User: A lone tryptophan sits in a loop at an otherwise helical site on my target, a WXG100 family type VII secretion target from Gemmiger.

The target sequence is MASTILVNSNQLRSKAEQLEQYNSQLKSALNALNTSEQTLAGMWEGDAQKAFRTAFQKDYAQFEAFYKGISDYITTLRTLAQNYDKAEDANVQLAK

The starting minibinder is DDEDEDEDDEDEIEEEEEELKKQKKKLKKMAKELKEMRDSQKFKPFEDMFDEFKDNKDILEAFDQVMKVIDPYFDVDDDIEEIIKNQ

What are the binding verdicts based on?

Reply: They come from evaluating predicted interfaces, so structures and outcomes alike are computed rather than measured.

User: Binder Leu20 touches target Asn83 and Tyr84, and binder Lys42 touches target Gln62. Is the Leu20Tyr + Lys42Tyr mutant predicted to bind less well than the start?

Reply: Yes, less well. Each tyrosine keeps the old partners, and Tyr20 gains target Leu80 while binder Lys24 loses it. Crowding is possible, but neither substitution is tested alone.

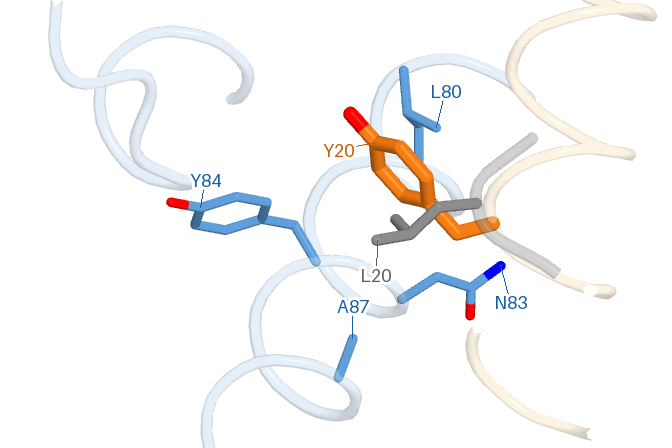
Leu20Tyr, with the old side chain gray, the new orange, and target Leu80, Asn83, Tyr84 and Ala87 blue. These views use one predicted model apiece and draw its polar contacts as dashes; the text follows the consensus of the predictions, so the two can differ.

User: Binder Asp77 hydrogen-bonds to target Tyr73. Is Asp77Met a gain or a loss against the start?

Reply: A predicted gain, making this mutant the incumbent, the design to build on unless another beats it. Methionine lies against that tyrosine, and the binder's own Tyr73 gains target Asn23. Nonpolar packing probably suits this spot better than a charge that is costly to bury.

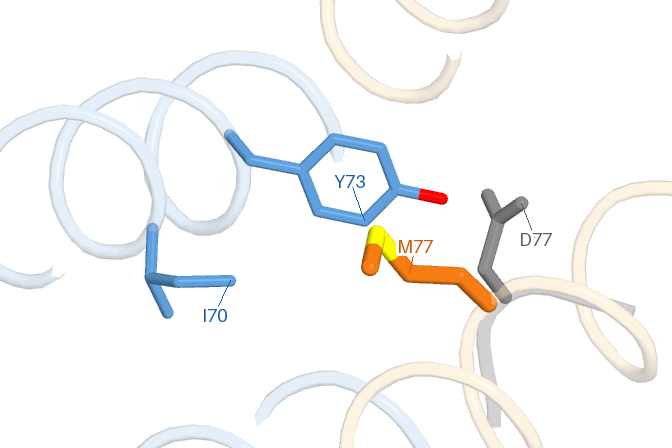
Asp77Met beside target Ile70 and Tyr73.

User: Binder Phe53 contacts target Leu40, Trp44 and Phe52, while binder Phe63 grazes target Leu33. Does Phe53Met + Phe63Met retain, exceed or fall short of the incumbent's binding?

Reply: It retains it in the model, so the incumbent stays. Met53 keeps only Phe52, and Met63 still grazes Leu33. Neither binder ring seems essential here.

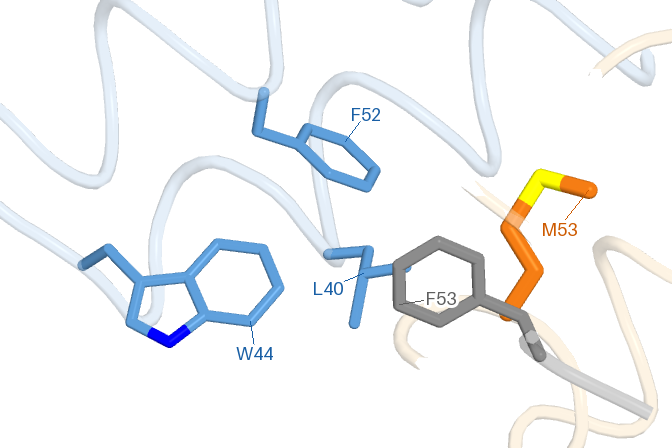
Phe53Met beside target Leu40, Trp44 and Phe52.

User: Binder Leu27 meets target Tyr73, Thr76 and Leu77; binder Ile70 meets target Phe63 and Phe66. Does Leu27Val + Ile70Gln push affinity up or down?

Reply: Up, by prediction, and both join Met77 in the incumbent. Val27 keeps Tyr73 and Leu77, while Gln70 contacts target Leu26 and Phe66. Binder Ala31, Gln41 and Phe43 gain target Tyr73, Phe63 and Asp59, respectively. The helices may settle together better, though neither substitution can be credited alone.

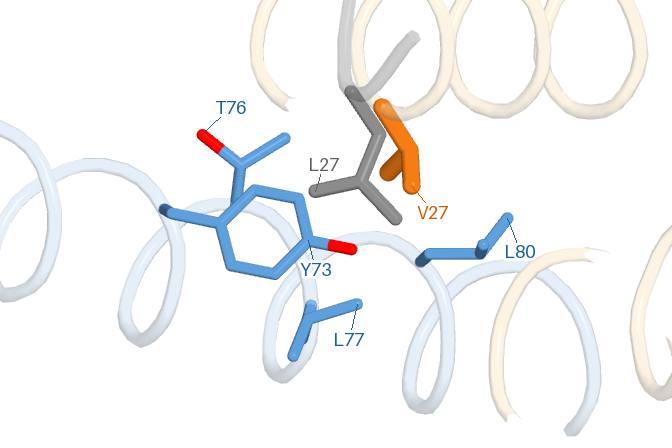
Leu27Val beside target Tyr73, Thr76, Leu77 and Leu80.

User: Binder Asp51 has no lasting target partner, and binder Gln87 touches target Asn8 and Tyr84. Is the effect of Asp51Glu + Gln87Asn positive, negative or null?

Reply: Null, as modelled. Glu51 remains unengaged, and Asn87 only brushes target Thr4, Asn8 and Tyr84, suggesting the binder's tip contributes little.

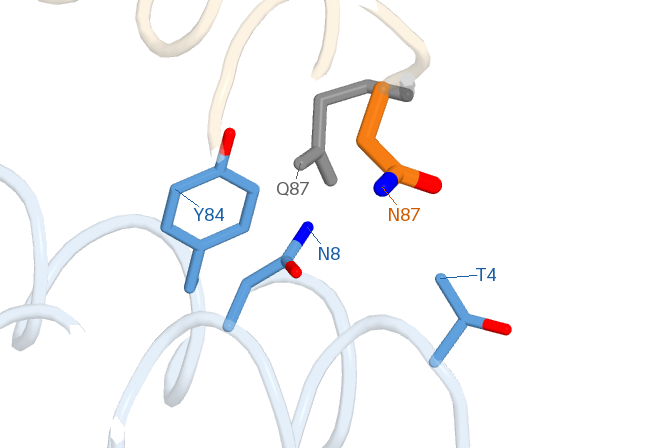
Gln87Asn beside target Thr4, Asn8 and Tyr84.

User: Binder Gln23 rests on target Thr79 and Leu80. Could Gln23Ile boost binding?

Reply: No, predicted binding stays level. Isoleucine keeps only Leu80, and its hydrophobicity apparently brings no net benefit.

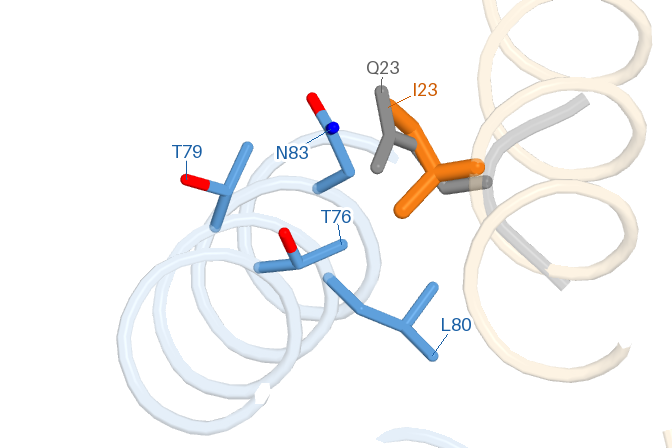
Gln23Ile beside target Thr76, Thr79, Leu80 and Asn83.

User: Binder Lys24 touches target Leu80, and binder Ala31 touches target Tyr73. Does Lys24Ser + Ala31Asn bind less well than the incumbent?

Reply: No, just as well by prediction. Ser24 merely skims target Leu80 and Tyr84, while Asn31 adds a hydrogen bond to its Tyr73 contact. The changes may offset each other.

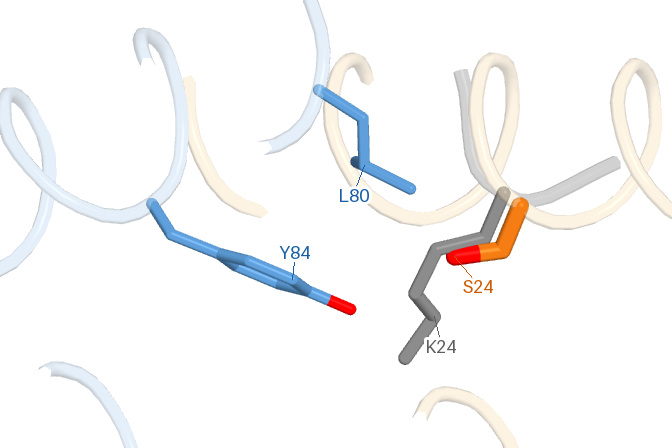
Lys24Ser beside target Leu80 and Tyr84.

User: Back at binder Gln23, against target Thr79 and Leu80, is Gln23Tyr a gain or a loss?

Reply: Seemingly a wash in the model. The ring keeps both and adds target Thr76. Since isoleucine also ties, this position appears permissive.

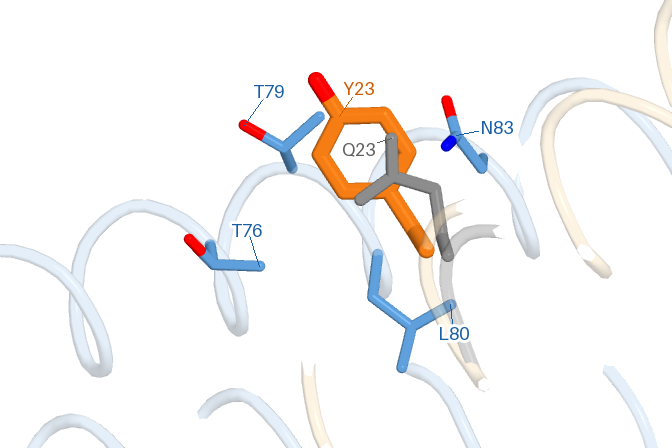
Gln23Tyr beside target Thr76, Thr79, Leu80 and Asn83.

User: Binder Asn56 contacts target Leu40, and binder Pro72 contacts target Tyr22. Does Asn56Leu + Pro72Lys match, exceed or trail the incumbent?

Reply: It is predicted to match it. Both contacts persist, and Leu56 adds target Phe52. The binder shifts, its Ile13 leaving target Leu94 for Leu80, Asn83 and Tyr84 as its Leu20 loses the latter two. This looks like an even trade.

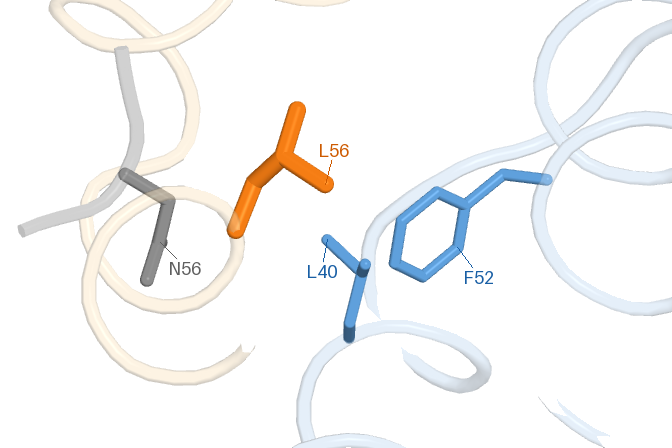
Asn56Leu beside target Leu40 and Phe52.

User: Binder Lys26 touches target Thr76; binder Leu34 covers target Phe66, Gly69, Ile70 and Tyr73. Does Lys26Tyr + Leu34Gln push affinity up or down?

Reply: Neither direction, as computed. Tyr26 keeps Thr76, and Gln34 keeps all but Tyr73, perhaps because glutamine roughly fills leucine's space.

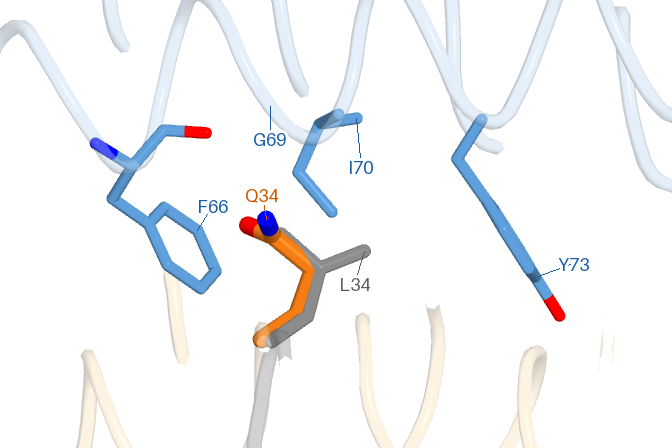
Leu34Gln beside target Phe66, Gly69, Ile70 and Tyr73.

User: Binder Val27 sits against target Tyr73 and Leu77, and binder Asn56 against target Leu40. Is the predicted effect of Val27Arg + Asn56Ala positive, negative or null?

Reply: Negative. The binder shifts, Arg27 meets target Phe66, Gly69 and Ile70, and Ala56 disengages. A charge on that nonpolar patch is probably costly, though the alanine may contribute.

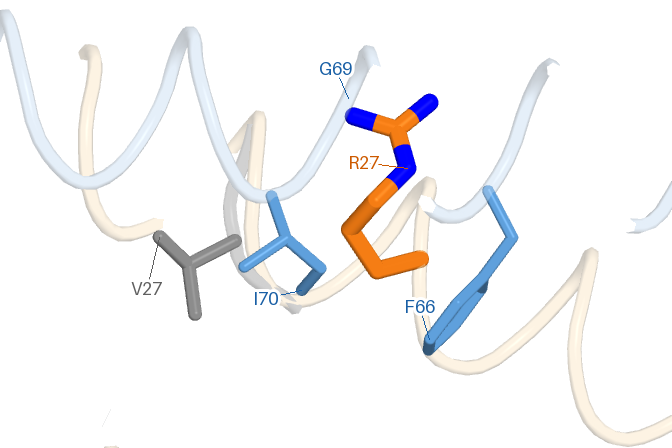
Val27Arg beside target Phe66, Gly69 and Ile70, with the old binder overlaid on the new pose.

User: Binder Ile59 lies on target Ser36, Glu37 and Leu40. Could Ile59Ser boost binding?

Reply: No, it reduces predicted binding. Serine only grazes target Leu33 and Ser36, and contacts elsewhere rearrange. Isoleucine's nonpolar bulk probably anchors this stretch.

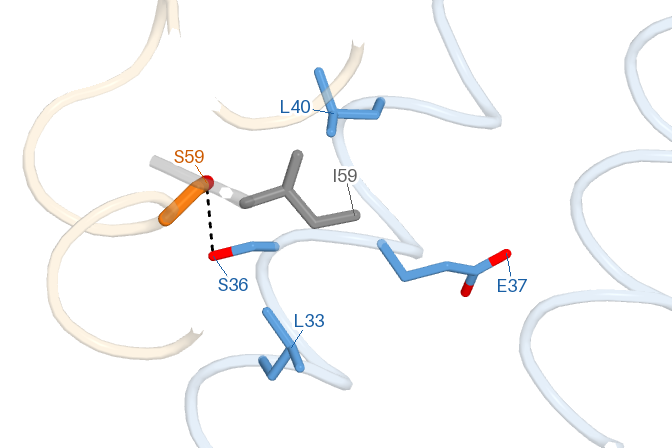
Ile59Ser beside target Leu33, Ser36, Glu37 and Leu40.

User: Binder Asp9 touches target Leu94. Does Asp9Lys bind less well than the incumbent?

Reply: No, just as well in the model. Lysine brushes target Gln93 and Leu94, and the sign of the charge seems unimportant at this edge.

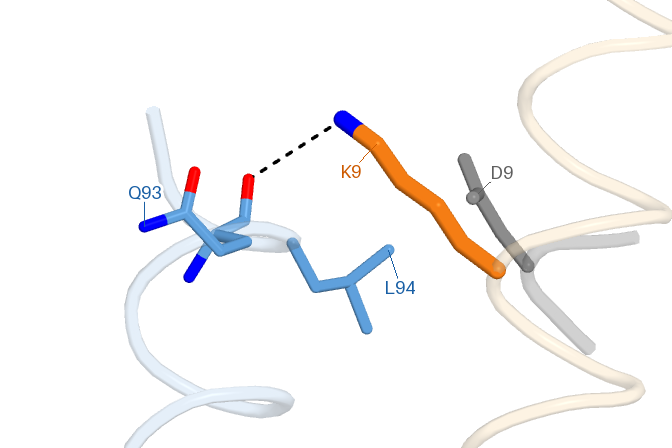
Asp9Lys beside target Gln93 and Leu94.

User: With binder Asp9 on target Leu94 and binder Met77 on target Tyr73, is Asp9Glu + Met77Gly a gain or a loss?

Reply: A large predicted loss. Glu9 skims target Gln93 and Leu94, while Gly77 has no lasting contact. Because position 9 tolerates lysine, glycine is the likelier cause, removing packing and possibly loosening the helix.

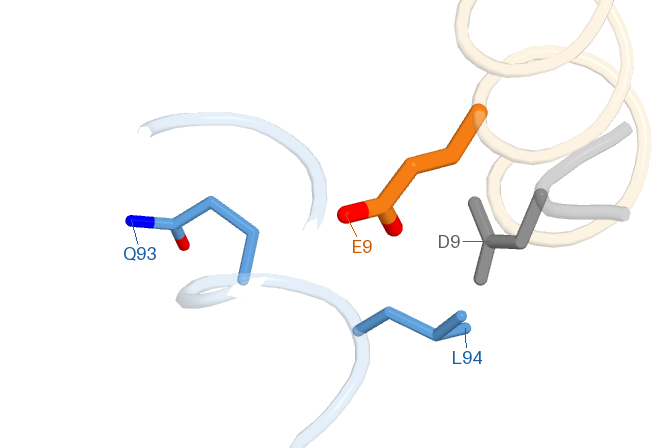
Asp9Glu beside target Gln93 and Leu94.

User: Binder Leu34 covers target Phe66, Gly69, Ile70 and Tyr73; binder Phe63 meets target Phe63. Does Leu34Phe + Phe63Met match, exceed or trail the incumbent?

Reply: It trails, by prediction. Phe34 keeps those partners, Met63 switches to target Leu33, and binder Ala31, Gln41 and Phe43 lose the contacts gained earlier. Phe63Met is tolerated alongside Phe53Met, so crowding by Phe34 is plausible but unproven.

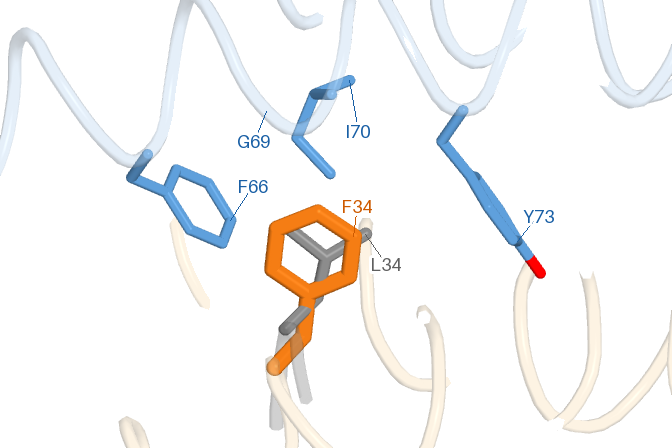
Leu34Phe beside target Phe66, Gly69, Ile70 and Tyr73.

User: Binder Tyr73 contacts target Leu19, Phe66 and Ile70 and hydrogen-bonds to target Asn23 and Tyr22's backbone. Does Tyr73Gln push affinity up or down?

Reply: Neither, as modelled. Glutamine keeps Leu19, Tyr22, Ile70 and a hydrogen bond to Asn23, which apparently suffices.

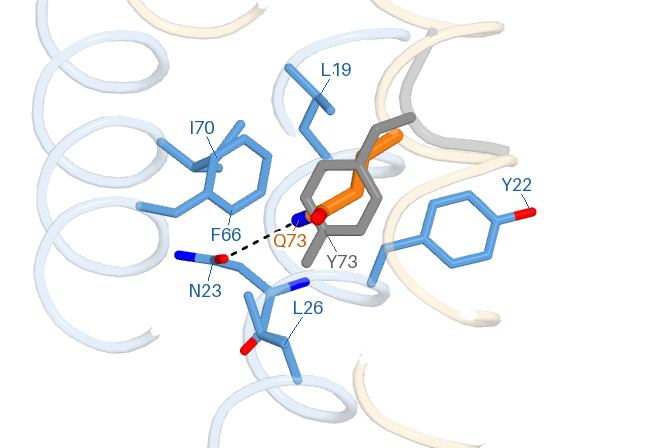
Tyr73Gln beside target Leu19, Tyr22, Asn23, Leu26, Phe66 and Ile70.

User: Binder Lys42 grazes target Asp59 and Gln62; binder Ile84 grazes target Leu12, Leu80 and Tyr84. Is the effect of Lys42His + Ile84Val positive, negative or null?

Reply: Null, by prediction. His42 also brushes target Phe63, but all these contacts remain faint and probably contribute little.

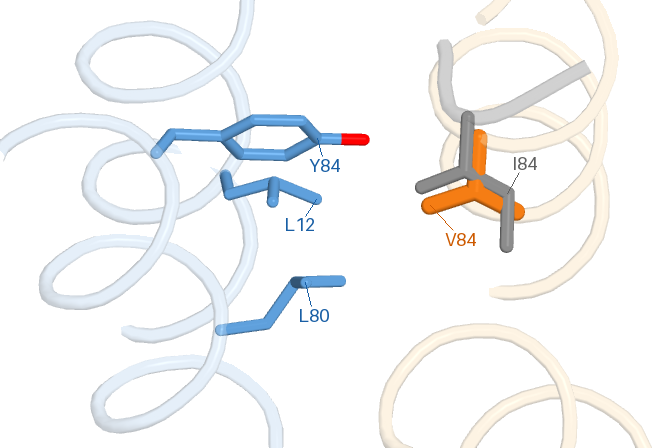
Ile84Val beside target Leu12, Leu80 and Tyr84.

User: Which design is best overall?

Reply: Leu27Val + Ile70Gln + Asp77Met, predicted to bind far better than the start, with a confidently modelled interface.

Its sequence is DDEDEDEDDEDEIEEEEEELKKQKKKVKKMAKELKEMRDSQKFKPFEDMFDEFKDNKDILEAFDQVMKVQDPYFDVMDDIEEIIKNQ

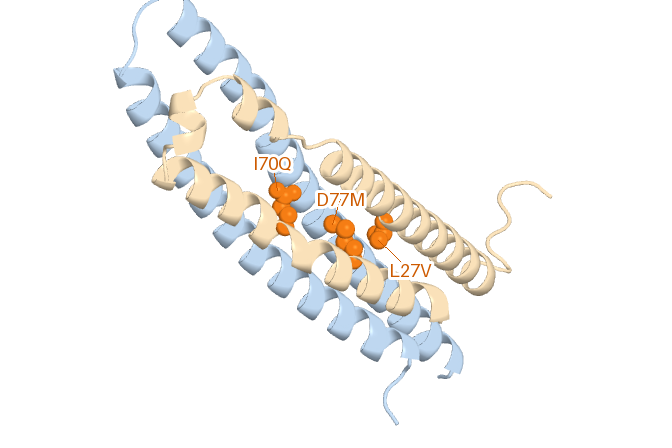
The final complex, with the target pale blue, the binder pale orange and substituted side chains as orange spheres.

User: What does this target want from a binder?

Reply: The predictions favor moderately sized nonpolar side chains along its helices, especially binder Met77 against target Tyr73 and binder Ile59 against target Leu40. They also favor the binder pair of Val27, on target Tyr73 and Leu77, and Gln70, on target Leu26 and Phe66. Binder position 34 accepts leucine or glutamine, 73 accepts tyrosine or glutamine hydrogen-bonded to target Asn23, and 9 and 23 appear permissive.

They disfavor serine at binder position 59 and, judging only from paired substitutions, glycine at 77, arginine at 27, phenylalanine at 34, and tyrosines at 20 and 42 together.